# Design review: a minibinder against UPF0102 protein DHH42_05930

The target is UPF0102 protein DHH42_05930, from Eubacteriales.

Target sequence: MRAEGIRGESLAEGYLKSKGYKIIGRNEKLMGIEVDLIATAPDGDVCFIEVKSRTTYSYGYALEAVTPAKIARYKRFINLYTQIHRLYDKTLRIDVIAVSGDDVEHIENVGG

Starting minibinder sequence: MLSPRTREKLRRLAPYLRDRESLRARVVQAAANGVRSPDIEEAAVEALPYYARNVDPPEVRRFLRQ

All structures and binding outcomes described here are computed predictions, and none is an experimental measurement.

## The acidic residues of binder helix 3

The first variant carries D39H, in helix 3 of the binder, and its predicted affinity is lower than that of the starting design. D39 forms hydrogen bonds with target N79 and Q83, which lie on the same face of a helix. With histidine there, the binder cannot be placed reliably, so its new contacts are unknown. The rigid imidazole ring may fit poorly against this face. The starting design remains the parent, the design on which the next change is made.

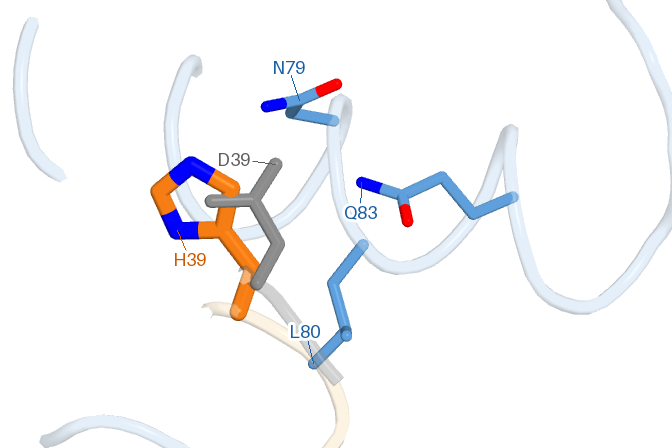
D39H is shown with target N79, L80 and Q83, with the old side chain in gray, the new one in orange and target residues in blue. These views use one predicted model apiece and draw its polar contacts as dashes; the text follows the consensus of the predictions, so the two can differ.

E42L, about a turn further along helix 3, gives a poorer predicted binder. In the parent, E42 forms a salt bridge with target R76. Leucine has no charge to offer the arginine, and the variant has no dependable bound structure. Loss of the ion pair is the simplest explanation, and E42 stays.

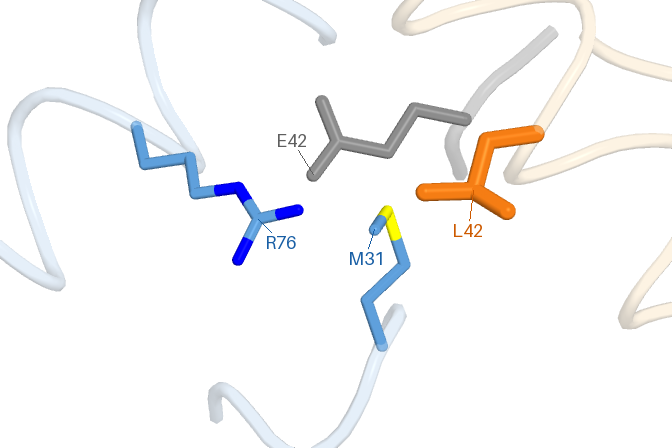
E42L is shown with target M31 and R76.

With E46R, another turn along, the modelled interaction gets weaker. Binder E46 rests against M31 in a target loop, while the arginine variant's position on the target is uncertain. A longer, positive side chain could crowd that loop or be repelled by nearby target R76. The change is dropped.

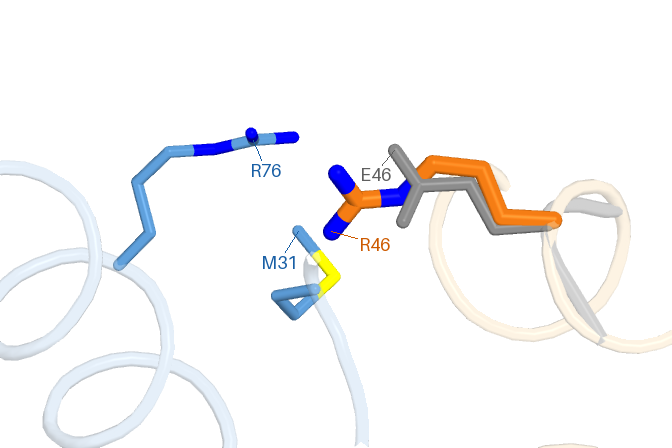
The E46R variant is laid onto the parent's pose, with target M31 and R76.

## The edge of helix 2 and an outlying loop

R24N, in binder helix 2, leaves predicted affinity about the same. R24 only grazes target K29 and L30, whereas N24 lies against L30 and forms a hydrogen bond with the target backbone at M31. Elsewhere, binder A47 gains contact with target M31, and binder V27 loses contact with target L80. The gains and the loss may offset one another. The parent keeps its arginine.

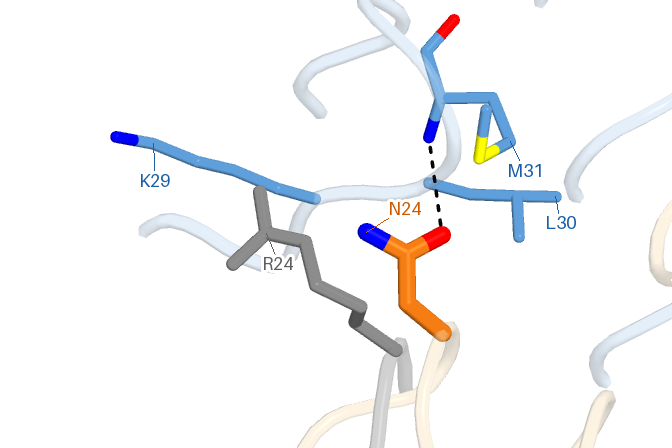
R24N is shown with target K29, L30 and M31.

P57D, in the binder loop after helix 3, gives a better predicted binder. Neither the proline nor the aspartate makes lasting contact with the target, so contacts do not explain the result. A more flexible loop or a long-range effect of the added negative charge could contribute. The P57D variant becomes the parent.

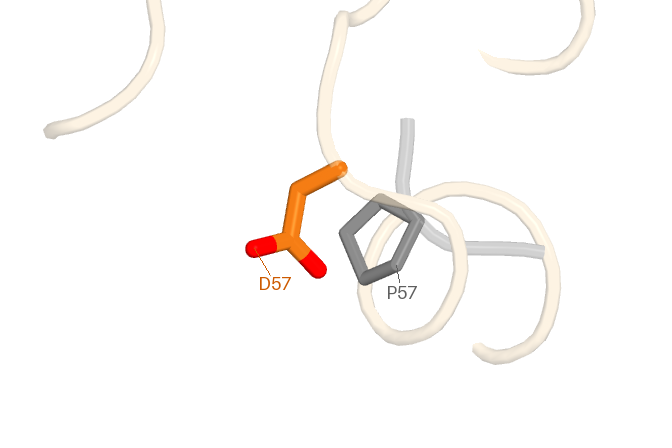
P57D is shown with no target residue close enough to be drawn.

## Around target N79, L80 and I84

Back in helix 3, D39N leaves the modelled interaction essentially unchanged. The aspartate's hydrogen bonds to target N79 and Q83 give way to glancing contacts between the asparagine and target N79, L80 and Q83. Since a neutral residue of similar size does about as well, the charge and those bonds seem to add little, perhaps because water can satisfy the same groups. Their loss alone is therefore unlikely to explain the histidine result. The change is not carried forward.

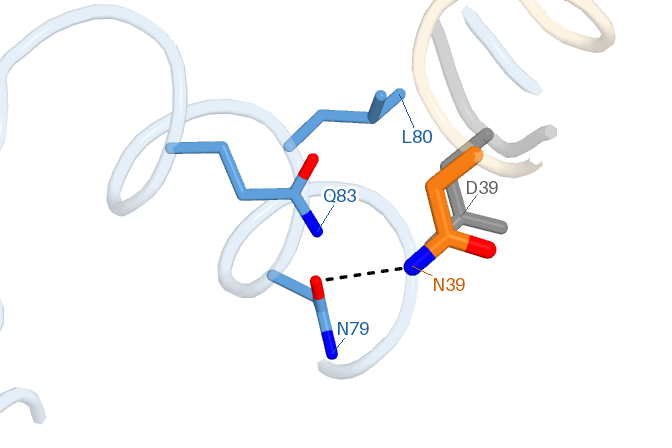
D39N is shown with target N79, L80 and Q83.

With V27T, in helix 2, predicted affinity is much lower. Binder V27 sits on a hydrophobic patch formed by target L30, L80 and I84, and no trustworthy complex emerges for the threonine variant. Threonine has nearly the shape of valine but replaces a methyl group with a hydroxyl. Burying that hydroxyl among nonpolar side chains would probably strip it of water without supplying a hydrogen-bond partner. V27 is retained.

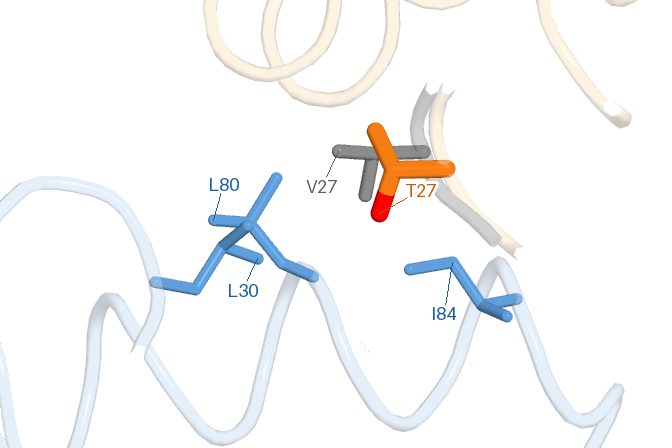
V27T is shown with target L30, L80 and I84.

The next variant, D39L, is a much better predicted binder than the parent. In place of the hydrogen bonds to target N79 and Q83, the leucine makes close contact with target N79 and L80, and binder E46 now reaches target L30 as well. Leucine plausibly extends the hydrophobic contact around L80, which the polar aspartate, asparagine and histidine are less able to do. A position that makes hydrogen bonds can thus still be better served by a nonpolar residue. D39L joins P57D in the parent.

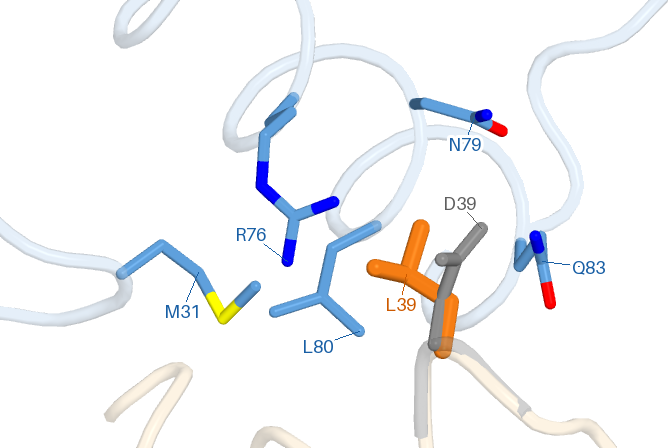
D39L is shown with target M31, R76, N79, L80 and Q83.

## Between target L30, M31 and the neighbouring helix

E46P, in helix 3, makes the modelled interaction weaker. In the current parent, E46 touches target L30 and forms a hydrogen bond with the target backbone at M31, while proline keeps no stable contact. Binder R24 gains contact with target L30, and binder L39 and A43 with target M31, but these evidently do not compensate. Proline also lacks the backbone NH that a helix uses for hydrogen bonding, so distortion may add to the cost of the lost contacts. The parent keeps E46.

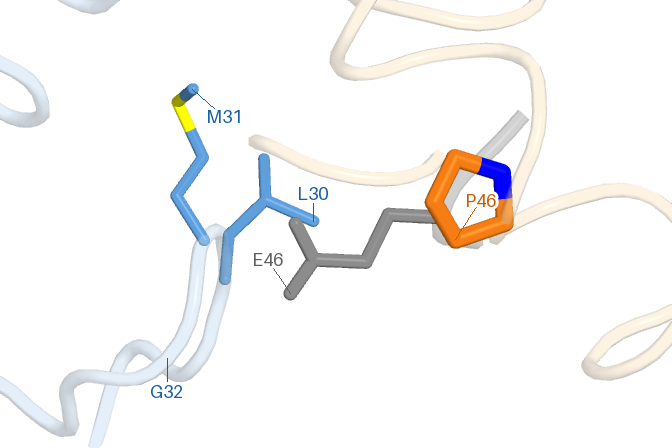
E46P is shown with target L30, M31 and G32.

Predicted affinity is far lower with A43K, also in helix 3. The alanine's methyl group fits against target L30 and L80, and the lysine variant has no well-defined binding mode. There is probably too little room here for a long side chain, and the two leucines offer nothing to stabilize a charge. The change is discarded.

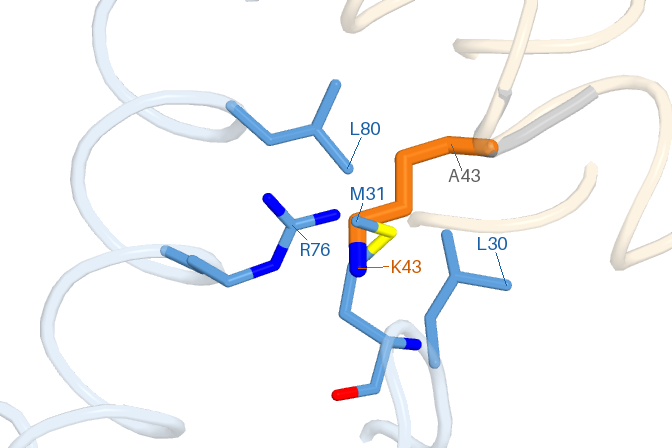
The A43K variant is laid onto the parent's pose, with target L30, M31, R76 and L80.

V27I adds a single carbon to helix 2 and gives a much poorer predicted binder. In this parent, V27 contacts target L80 and I84. Isoleucine keeps both and adds target L30, while binder E42 gains contact with target M31. However, binder L23 loses its backbone hydrogen bond to target E28 and its contact with target L80, and binder R24 loses the hydrogen bond it now makes to the backbone of target K29. The extra bulk may prop the start of helix 2 away from the target strand. Together with V27T, this suggests a site sensitive to both size and polarity, and valine stays.

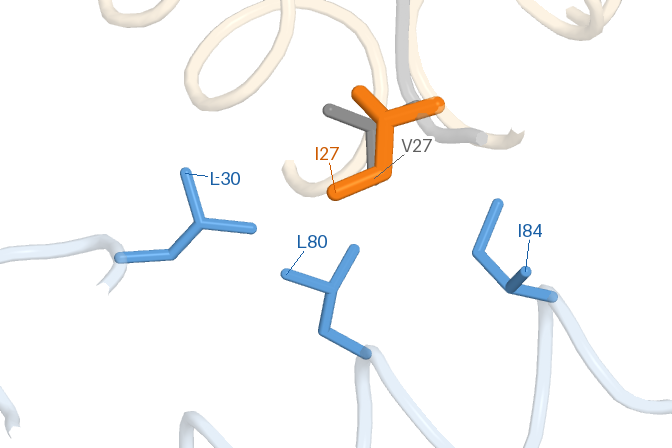
V27I is shown with target L30, L80 and I84.

With A43P, the modelled interaction gets much weaker. The parent's alanine meets target L30 and L80, but the proline variant's placement is too uncertain for contacts to be read. Proline is compact and uncharged, yet its ring could kink helix 3 or crowd this close approach. Both changes at position 43 are consistent with a need for a small residue that favors a helix, and the parent is unchanged.

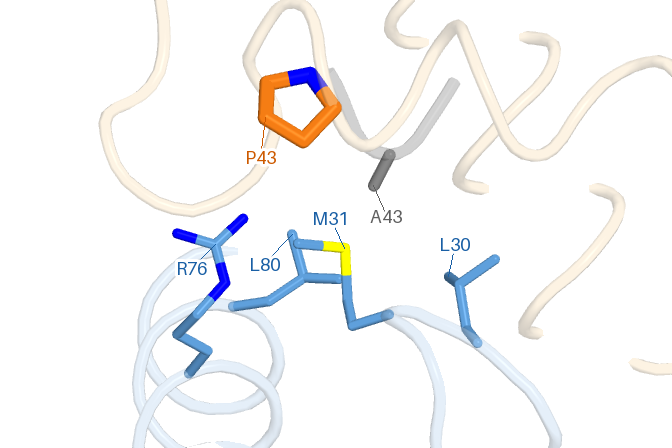
The A43P variant is laid onto the parent's pose, with target L30, M31, R76 and L80.

## The start of helix 2 and the face of helix 3

One variant combines L23M in helix 2 with L39F, E42R and E46D in helix 3, and its predicted affinity is much lower. In the parent, L23 nestles among target L30, F77, L80, Y81 and I84 and makes a backbone hydrogen bond to target E28. Binder L39 lies against target N79 and L80, binder E42 pairs with target R76, and binder E46 engages target L30 and M31.

The variant yields no reliable complex to compare with these. E42R would put like charges together, and the other changes alter shape or reach at existing contacts, but the outcome cannot be assigned to any one of them. None is kept.

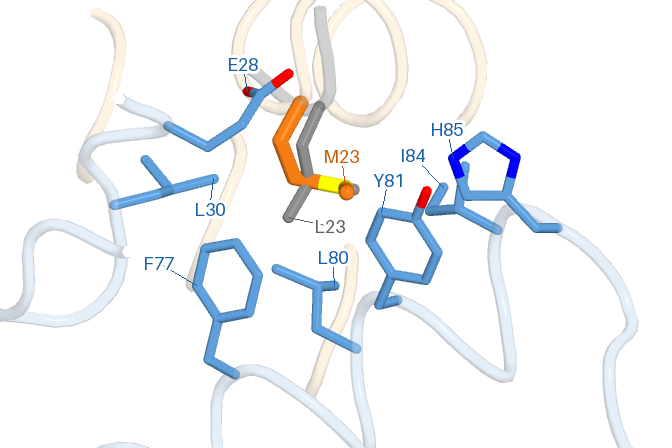
L23M is shown with the variant laid onto the parent's pose, among target E28, L30, F77, L80, Y81, I84 and H85.

L23K on its own makes a far poorer predicted binder. It replaces the leucine that fills the hydrophobic cluster of target L30, F77, L80, Y81 and I84, and the binder no longer settles into a clear position. The likely cost is that of burying a charged amine among aliphatic and aromatic side chains, along with losing leucine's branched shape. L23 is retained.

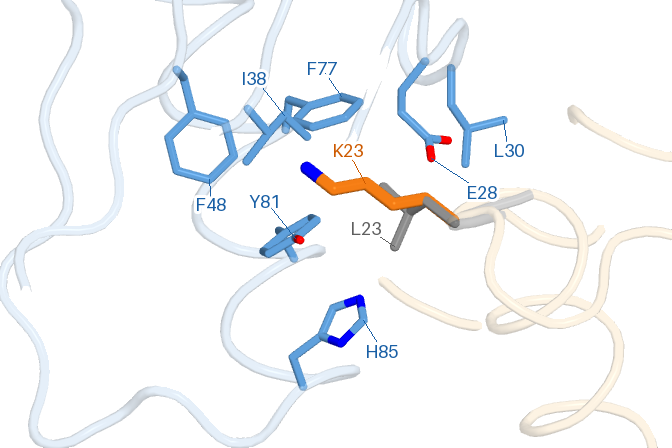
The L23K variant is laid onto the parent's pose, with target E28, L30, I38, F48, F77, Y81 and H85.

At the adjacent position, R24Y makes the modelled interaction far weaker. The parent's R24 forms a hydrogen bond with the backbone of target K29, and the tyrosine's contacts cannot be established. Asparagine was tolerated here in an earlier parent, so losing the positive charge is unlikely to be the whole cause. A broad, rigid ring may fit poorly beside the target strand. The arginine stays.

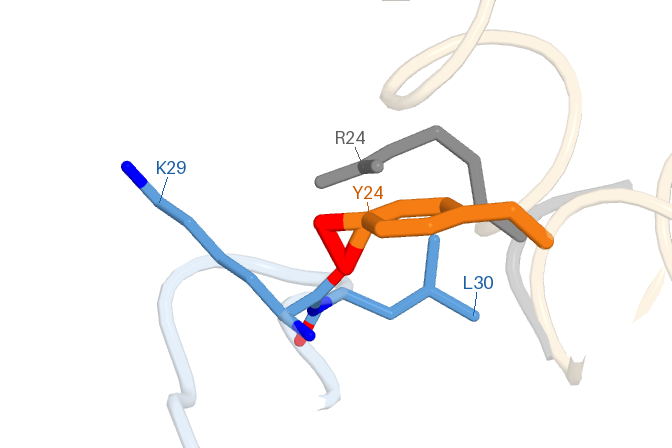
R24Y is shown with target K29 and L30.

## Binder loops and the rim of the interface

E21N, S22T and V35E, all in binder loops, are made together with R53E in helix 3, and predicted affinity is higher. E21 has no persistent target contact, whereas N21 brushes target E28. S22 only skims that same glutamate, while T22 rests against it. V35 makes no lasting contact, but E35 forms a salt bridge with target R86. Position 53 has no steady contact with either side chain. Elsewhere, binder R24 gains contact with target L30, and binder R26 loses contact with target H85.

The new salt bridge, the closer fit of threonine and the removal of a negative charge near target E28 are all plausible contributors, but no variant separates them. All four changes are carried forward.

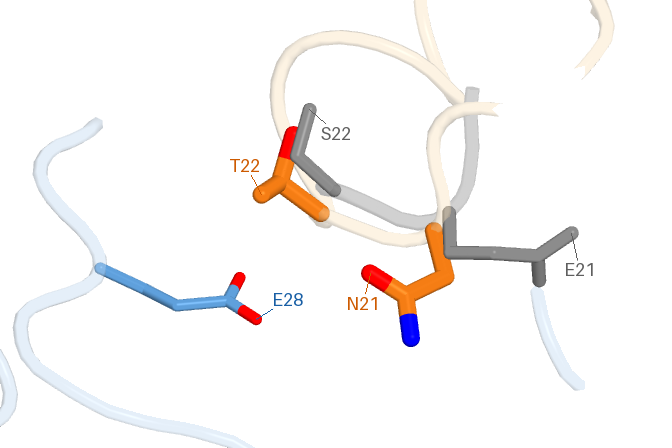
S22T and E21N are shown with target E28.

## The whole interface

The best design overall carries E21N, S22T, V35E, D39L, R53E and P57D. It is a much better predicted binder than the starting design, and its interface is modelled with confidence.

Final sequence: MLSPRTREKLRRLAPYLRDRNTLRARVVQAAANGERSPLIEEAAVEALPYYAENVDDPEVRRFLRQ

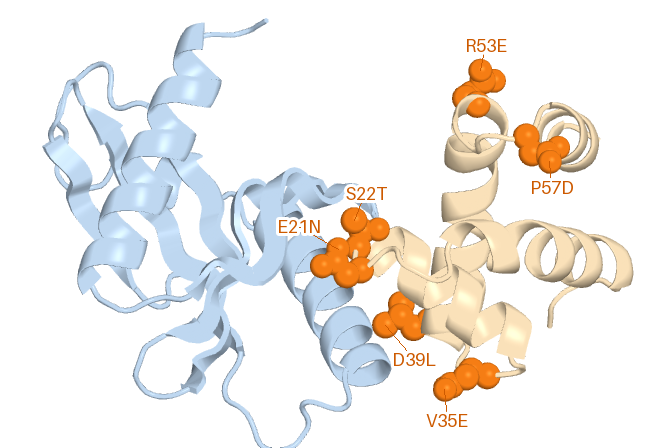
The whole final complex is shown with the target in pale blue, the binder in pale orange and the side chains that differ from the start as orange spheres.

The predictions favor a closely fitted hydrophobic core over target L30, L80 and I84. Binder L23 reaches across this patch to target F77 and Y81, while making a backbone hydrogen bond to target E28. Binder position 27 is best served by valine and position 43 by the small alanine. Leucine at position 39, against target N79 and L80, gives the largest predicted gain of any single change. Binder I40 and R26 also contact the patch, and binder S37 forms a hydrogen bond with target Q83, but these positions are never varied.

Around the core, the predictions favor complementary polar groups: glutamate at binder position 42 for target R76, glutamate at 46 for target L30 and the M31 backbone, and arginine or possibly asparagine at 24 to bond with the target backbone. Binder E35 opposite target R86 and binder T22 against target E28 are supported only as part of a combined change. Binder D57 improves predicted affinity without any steady contact.

The changes to avoid, on these predictions, are a charge at binder position 23 or 43, a hydroxyl or extra bulk at 27, and proline at 43 or 46. Tyrosine at 24, histidine at 39, loss of the acid at 42 and charge reversal at 46 are also disfavored.